# Substitutions in a nanobody against a histidine kinase

The target is a histidine kinase from the Bacteroidota/Chlorobiota group.

Target sequence: MNKNGAIIIIEDDADDQEFFSEVFKELNYKNEIIFFNDGQEALDYLIGNSIEPFIVISDINMPKLNGLELRKQIHENESLRLKTIPYLFFTTSAAQEAVIEAYSKSIQGFFVKPSSFEGLKSTMKTIVEYWQKCESPNFVE

Starting nanobody, numbered sequentially along the chain: QLQLVESGGGLVQAGGSMRLSCAASRNDGINSIGWHRQAPGKQRELVAKIIREYPIYADSVKGRFTISRDNTKNTVYLQMNSLKVEDTAVYYCAARVGAEKDDYWGQGTQVTVSS

This is the structural model for those sequences.
């Protein structure tokens, strides 16, 4: 976990990207905010980029490579898994039936997207501050 | 399909106020709806949008413009106060439905702010 690294947001809905962007503008963290439209672009970035991100925030229902499959591929990639990057799902209520499957992949959090700006802002602030204060466990075998 | 019809544009003096309306042909399934504008020689830019009941605004209009939605009338309003000459543009209503990737657009309404 790189506390100065980018916050990766994987979201195919342009309106939701604008919503997140406005929230992070108001929170004014120094972390770069990077958006991807699908899981495959995000995976390619994570594999090809030498600079470790801070956290990954992903929708589940995405074209090409959905969020659950993306999490699986990250977990199966030894190099990415050992970086211990926090992986959090944000999704609509229509995707809540996937909660059981998500927890089988050892996610660090599953959230239903707040409907309000202040709700999303409060949640993002809590998540960022929590992980800023955390010591990531190193994978030790 | 979704149709959007703008109204309320026209000529207004700087410092004045104007309200734009956007009538939607239906209300269900709209994830977001709002306004963009395009001034002569400039790219179209976001003005204000409601995403799942939450309004967002361009920095240039925050505190001056208010977007609101009346679901009983399938209508979205843009209240524009403290208008500046720089607000002169064609204002377009735009909406996104469900998981569709493309926006629906109205034909636009001219707003002209005179000094």
């Amino acid at each position: 976990m790189n506390k100065n690294g980018a916050i990766i947001i994987i979201e195919d809905d342009a309106d939701d990207q604008e919503f997140f962007s406005e929230v992070f503008k108001e929170l004014n963290y120094k972390n770069e905010i990077i958006f991807f439209n699908d899981g495959q672009e995000a995976l390619d970035y994570l594999i090809g980029n030498s600079i470790e991100p801070f956290i990954v925030i992903s929708d589940i229902n995405m074209p090409k490579l959905n969020g659950l499959e993306l999490r699986k591929q990250i977990h199966e990639n030894e190099s990415l898994r050992l970086k211990t990057i926090p992986y959090l799902f944000f999704t609509t209520s229509a995707a809540q039936e996937a909660v059981i499957e998500a927890y089988s992949k050892s996610i660090q959090g599953f959230f239903v997207k707040p409907s309000s700006f202040e709700g999303l802002k409060s949640t993002m602030k809590t998540i960022v501050e929590y992980w800023q204060k955390c010591e990531s466990p190193n994978f030790v075998e | 399909q979704l149709q959007l019809v703008e109204s309320g544009g026209g000529l207004v003096q700087a410092g004045g106020s104007m309200r734009l309306s956007c009538a939607a042909s239906r209300n269900d399934g709209i994830n977001s709806i709002g306004w963009h504008r395009q001034a002569p020689g400039k790219q179209r830019e976001l003005v204000a949008k409601i995403i799942r009941e939450y309004p967002i605004y361009a920095d240039s209009v925050k505190g001056r413009f208010t977007i609101s939605r009346d679901n009983t009338k399938n209508t979205v309003y843009l209240q524009m106060n403290s208008l500046k000459v720089e607000d002169t543009a064609v204002y377009y209503c735009a909406a996104r439905v469900g998981a569709e990737k493309d926006d629906y657009w109205g034909q636009g309404t001219q707003v002209t702010v005179s000094s």

Every structure and outcome here is a model's prediction, not an experimental result.

## Round 1: K49->I

Taken alone, K49->I in CDR2 is predicted to bind less tightly than the starting design. K49 forms salt bridges with target D15 and E18, which isoleucine cannot do. The variant has no reliable pose, so blaming the lost charge is an inference. K49 stays.

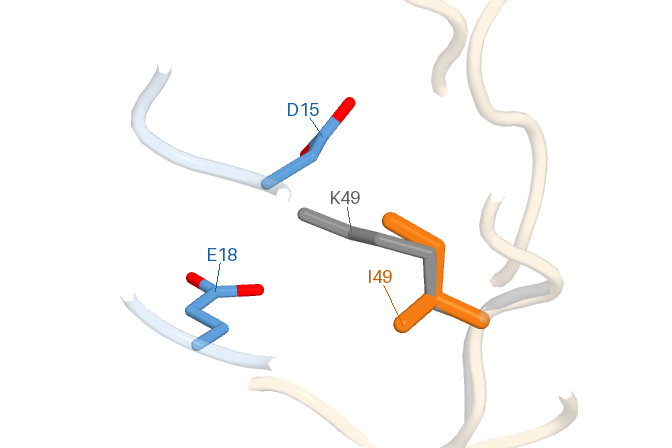
K49->I laid onto the earlier pose beside target D15 and E18, with the old side chain gray, the new one orange and target residues blue. In every panel, a dashed line is a polar contact in that particular model; a bond that most other predictions lack is treated as absent in the text.

## Round 2: R52->Y

With R52->Y in CDR2, the nanobody likely ranks above the starting design in predicted binding. Arginine makes a salt bridge with target D16. Tyrosine holds D16 through a hydrogen bond and also rests against target F19 and S115. Nearby, binder I51 gains contact with target E18, and binder Y54 with target E22. The added packing probably outweighs the lost charge pair, and Y52 is carried forward.

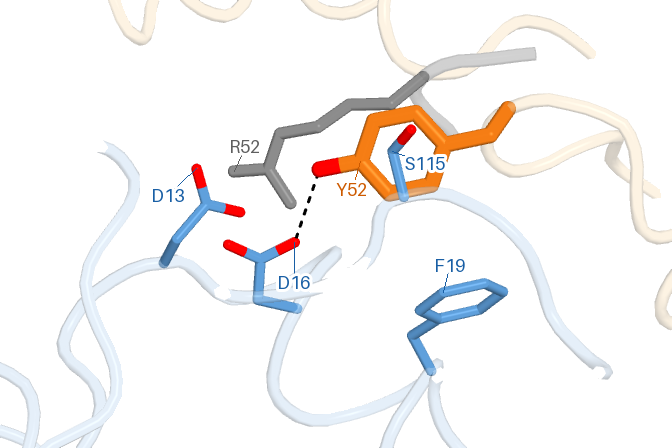
R52->Y with target D13, D16, F19 and S115.

## Round 3: E53->K

E53->K, also in CDR2, seems to hurt predicted binding badly relative to the best design so far. Glutamate only grazes target S115 and S116, and the lysine variant cannot be placed with confidence. Such light contacts hardly explain the drop, though a positive charge may be unwelcome beside this loop. The substitution is dropped.

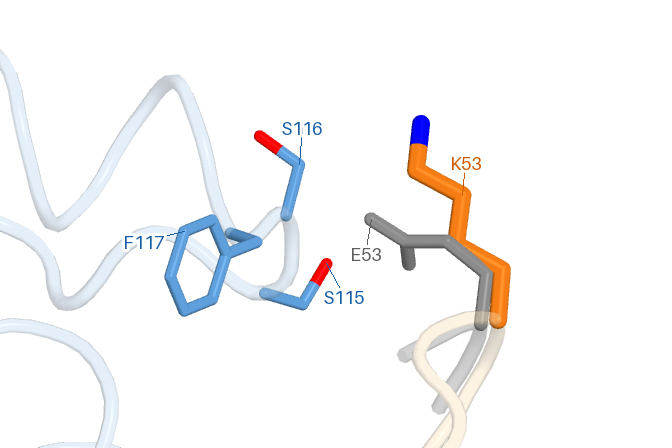
E53->K laid onto the earlier pose, with target S115, S116 and F117.

## Round 4: E53->D

On its own, E53->D is predicted to bind far more tightly than the best design so far. Where glutamate skims the target loop, aspartate sits against target S116 and hydrogen-bonds to the backbone of F117. Binder Y52 also gains packing against target D16, and binder Y54 a hydrogen bond to target E22.

The charge is unchanged, so geometry is the likely reason: a side chain shorter by one methylene seems to put the carboxylate where the backbone can donate to it. D53 is carried forward.

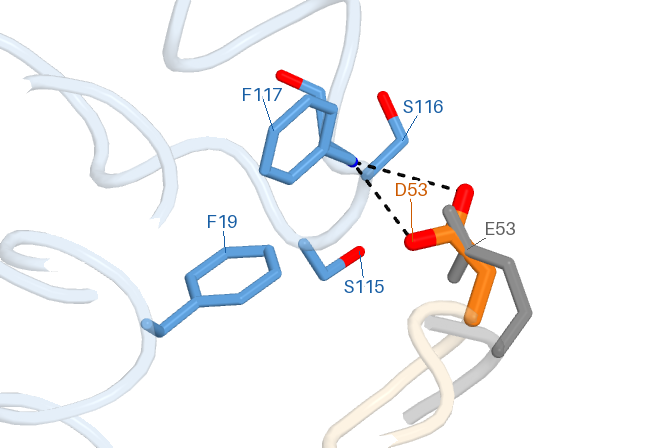
E53->D with target F19, S115, S116 and F117.

## Round 5: Y54->D

With Y54->D in CDR2, modelled binding ranks far below the best design so far. Tyrosine lies against target F19, E22 and F117 and hydrogen-bonds to E22, while the variant finds no convincing pose. Presumably aspartate both uncovers the phenylalanines and brings a negative charge near the glutamate. Y54 stays.

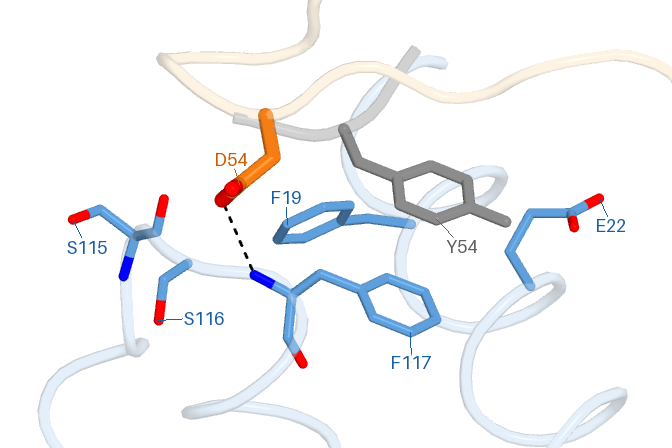
Y54->D with target F19, E22, S115, S116 and F117.

## Round 6: Y52->A

Y52->A appears to cost a great deal of predicted affinity. Alanine still touches target F19, but tyrosine's hydrogen bond to target D16 and its packing against D16 and S115 are gone. A methyl group is probably too small to span this partly polar, partly aromatic patch. Y52 is retained.

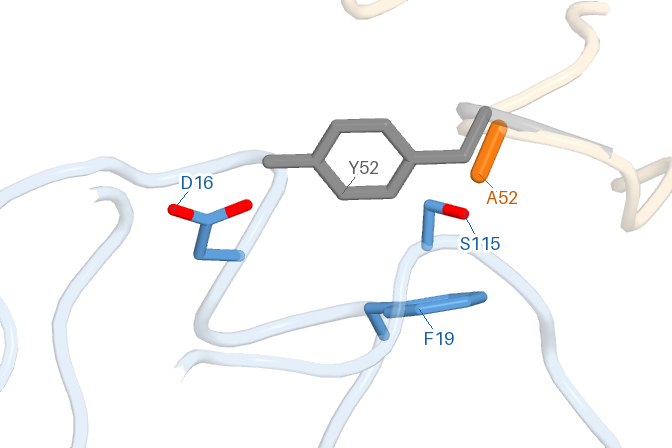
Y52->A with target D16, F19 and S115.

## Round 7: G98->P

Taken alone, G98->P in CDR3 may well bind more tightly than the best design so far, by the prediction. Glycine has no lasting contact with the target, whereas proline rests on target D13. In CDR1, binder N31 also gains a hydrogen bond to target D16. Proline adds surface and may stiffen the loop in a useful shape, although those effects cannot be separated here. P98 is carried forward.

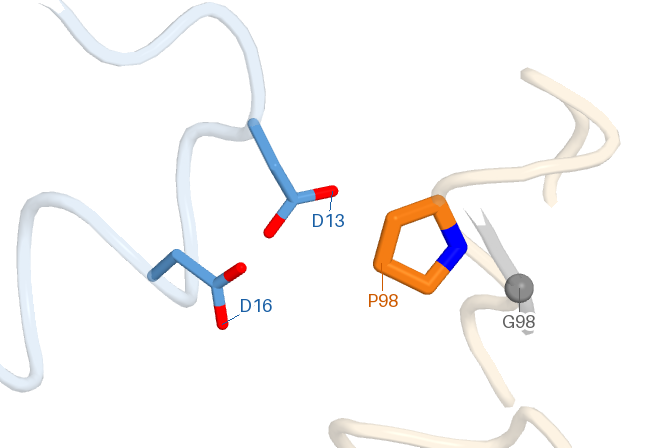
G98->P with target D13 and D16, the old binder laid onto the new pose.

## Round 8: I51->F

With I51->F in CDR2, the nanobody is expected to rank far below the best design so far as a binder. Both side chains touch target D15, E18 and F19, so the difference lies around them. Binder Y52 loses its packing against target D16, binder I56 its contact with target E18, and binder R96 its salt bridge to target D15. The larger ring plausibly wedges its neighbours away. I51 stays.

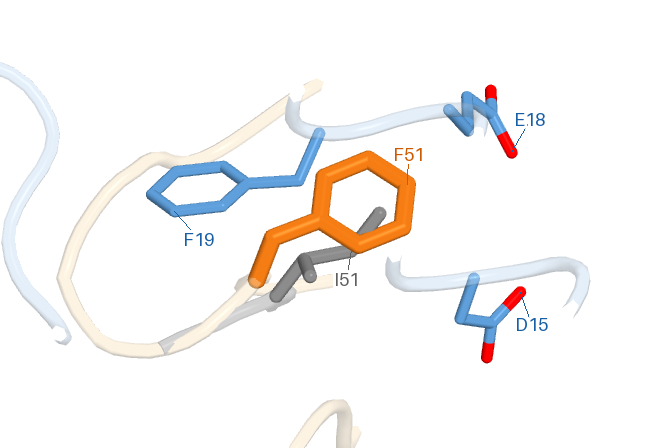
I51->F with target D15, E18 and F19.

## Round 9: K101->R

K101->R in CDR3 seems neutral for predicted binding. Lysine only brushes target D12, while arginine forms a salt bridge with it. The new contact brings no evident gain, perhaps because pairing the charges scarcely repays the cost of stripping away their water. K101 is kept.

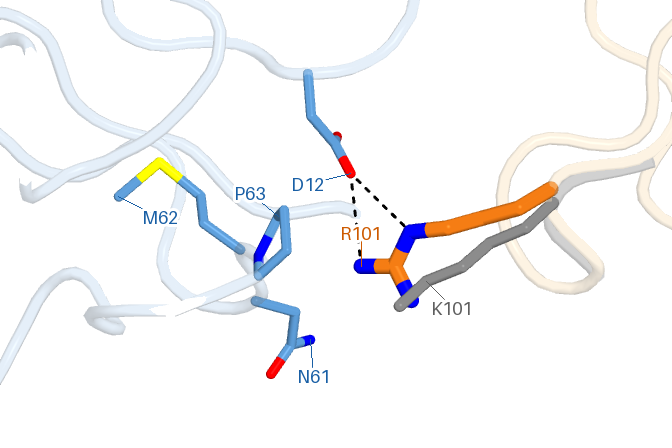
K101->R with target D12, N61, M62 and P63.

## Round 10: N31->T

By itself, N31->T in CDR1 is predicted to bind less tightly than the best design so far. Asparagine hydrogen-bonds to target D13 and D16, whereas threonine makes only glancing contact with target D15. Its shorter, branched side chain probably cannot reach where the amide does. N31 stays.

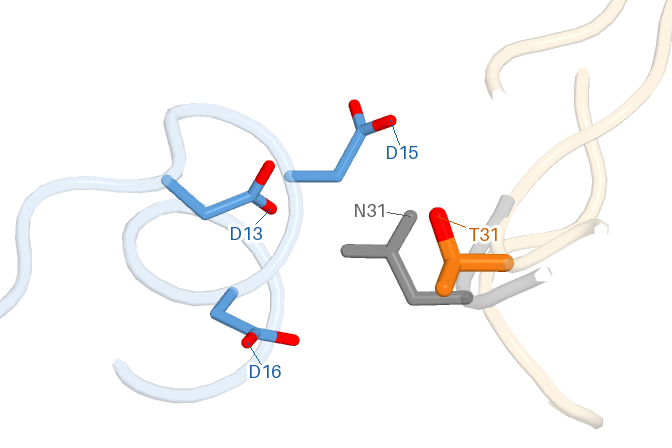
N31->T with target D13, D15 and D16.

## Round 11: Y52->T

With Y52->T, computed binding likely falls below that of the best design so far. Threonine keeps the packing against target F19 and S115 but no longer engages target D16. The penalty is milder than with alanine, which also loses S115, suggesting that this position rewards covering the whole patch. Y52 remains.

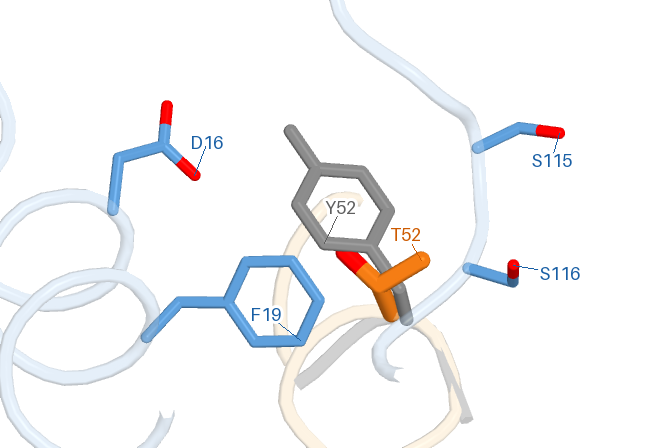
Y52->T with target D16, F19, S115 and S116.

## Round 12: D103->P

D103->P in CDR3 appears to leave predicted binding about where it is. Neither aspartate nor proline makes a persistent contact with the target, which fits a position outside the interface. The substitution is not carried forward.

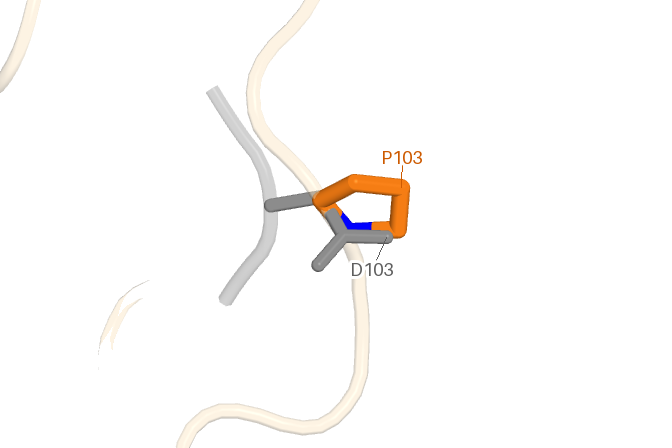
D103->P, with no target residue close enough to be drawn.

## Round 13: S32->D

Taken alone, S32->D in CDR1 is expected to bind far less tightly than the best design so far. Serine sits against target D15 and hydrogen-bonds to it. Aspartate still touches D15 but replaces that bond with a close approach of negative charges, and binder N31 loses its hydrogen bonds to target D13 and D16. Repulsion probably unsettles this stretch of CDR1. S32 stays.

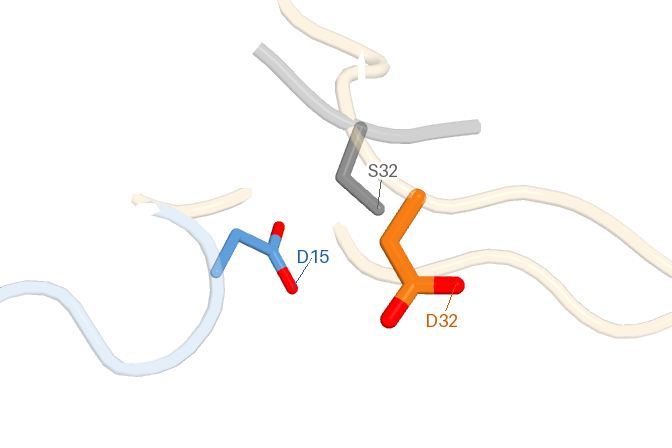
S32->D with target D15.

## Round 14: I51->H

With I51->H, the nanobody ranks far below the best design so far in modelled binding. Histidine keeps contact with target D15 and F19 but leaves E18 for D16, to which it hydrogen-bonds. Meanwhile, binder N31 loses its bonds to target D13 and D16, and binder S32 its packing against target D15. As with phenylalanine, a ring here seems to disturb the surrounding contacts. I51 is retained.

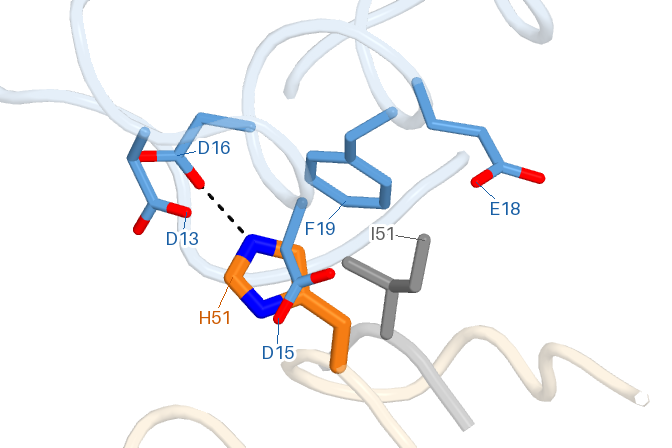
I51->H with target D13, D15, D16, E18 and F19.

## Round 15: N31->S

N31->S seems to weaken predicted binding. Serine gives up asparagine's hydrogen bonds to target D13 and D16 and instead touches and bonds to target D15, against which binder S32 no longer packs. Together with threonine, this suggests that a short hydroxyl side chain is a poor stand-in for the amide. N31 remains.

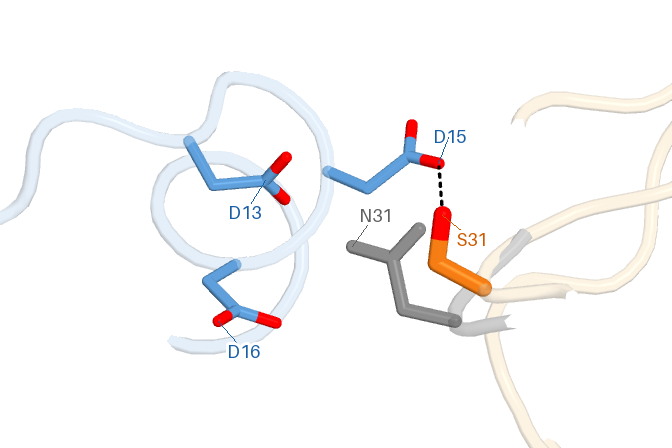
N31->S with target D13, D15 and D16.

## Round 16: D53->A

On its own, D53->A is predicted to bind far less tightly than the best design so far. Aspartate's contact with target S116 and its hydrogen bond to the F117 backbone disappear, and alanine holds nothing in their place. Binder N31 also loses its bonds to target D13 and D16, and binder Y52 its packing against D16. A new contact between binder I56 and target E22 does not compensate. D53 seems to anchor the wider pose, and it stays.

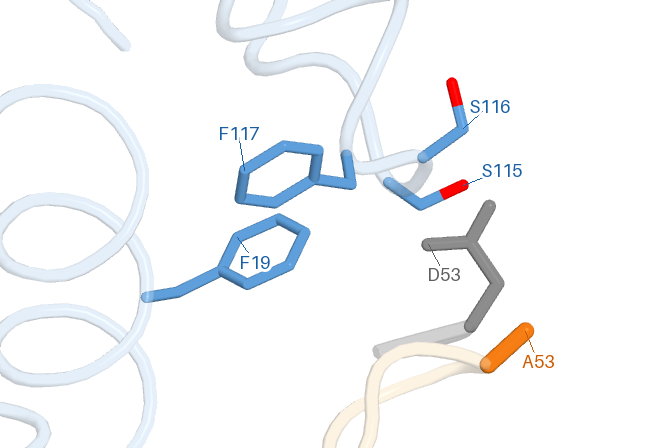
D53->A with target F19, S115, S116 and F117.

## The design with R52->Y, E53->D and G98->P

The best design of the series carries these three substitutions. It ranks far above the start in predicted binding, and its interface is modelled with confidence.

Final sequence: QLQLVESGGGLVQAGGSMRLSCAASRNDGINSIGWHRQAPGKQRELVAKIIYDYPIYADSVKGRFTISRDNTKNTVYLQMNSLKVEDTAVYYCAARVPAEKDDYWGQGTQVTVSS

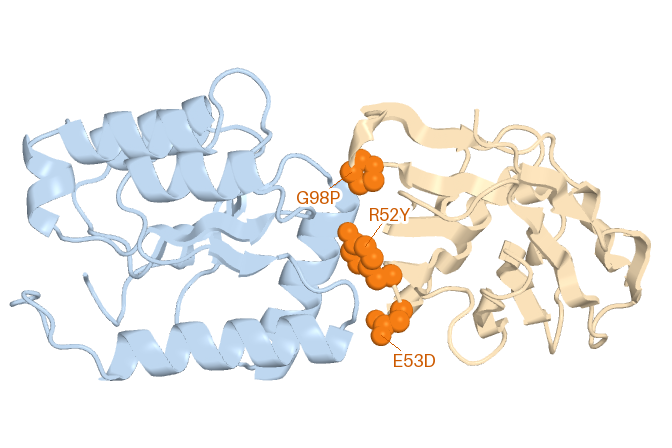
The whole final complex, target pale blue and binder pale orange, with the side chains from R52->Y, E53->D and G98->P as orange spheres.

## What this target wants from a binder

The predictions favor an interface built around CDR2. Binder positions 52 and 54 do best with tyrosine, which covers target F19 while hydrogen-bonding to target D16 or E22. Position 53 favors aspartate for its bond to the target F117 backbone. Position 51 prefers isoleucine to either ring tried, and position 49 a positive charge facing target D15 and E18.

Along the target's acidic stretch of D13, D15 and D16, they favor neutral hydrogen-bond donors in CDR1, an amide at 31 and a small hydroxyl at 32, with proline at 98 in CDR3. Binder R96 pairs with target D13 and D15, and binder I56 touches target E18, but neither is varied here.

The predictions argue against a negative charge at binder position 32 or 54, a ring at 51, smaller side chains at 31 or 52, and lysine or alanine at 53. An extra contact is no guarantee of better predicted binding: the salt bridge from binder R101 changes little, and the hydrogen bond from binder H51 comes with the loss of neighbouring contacts.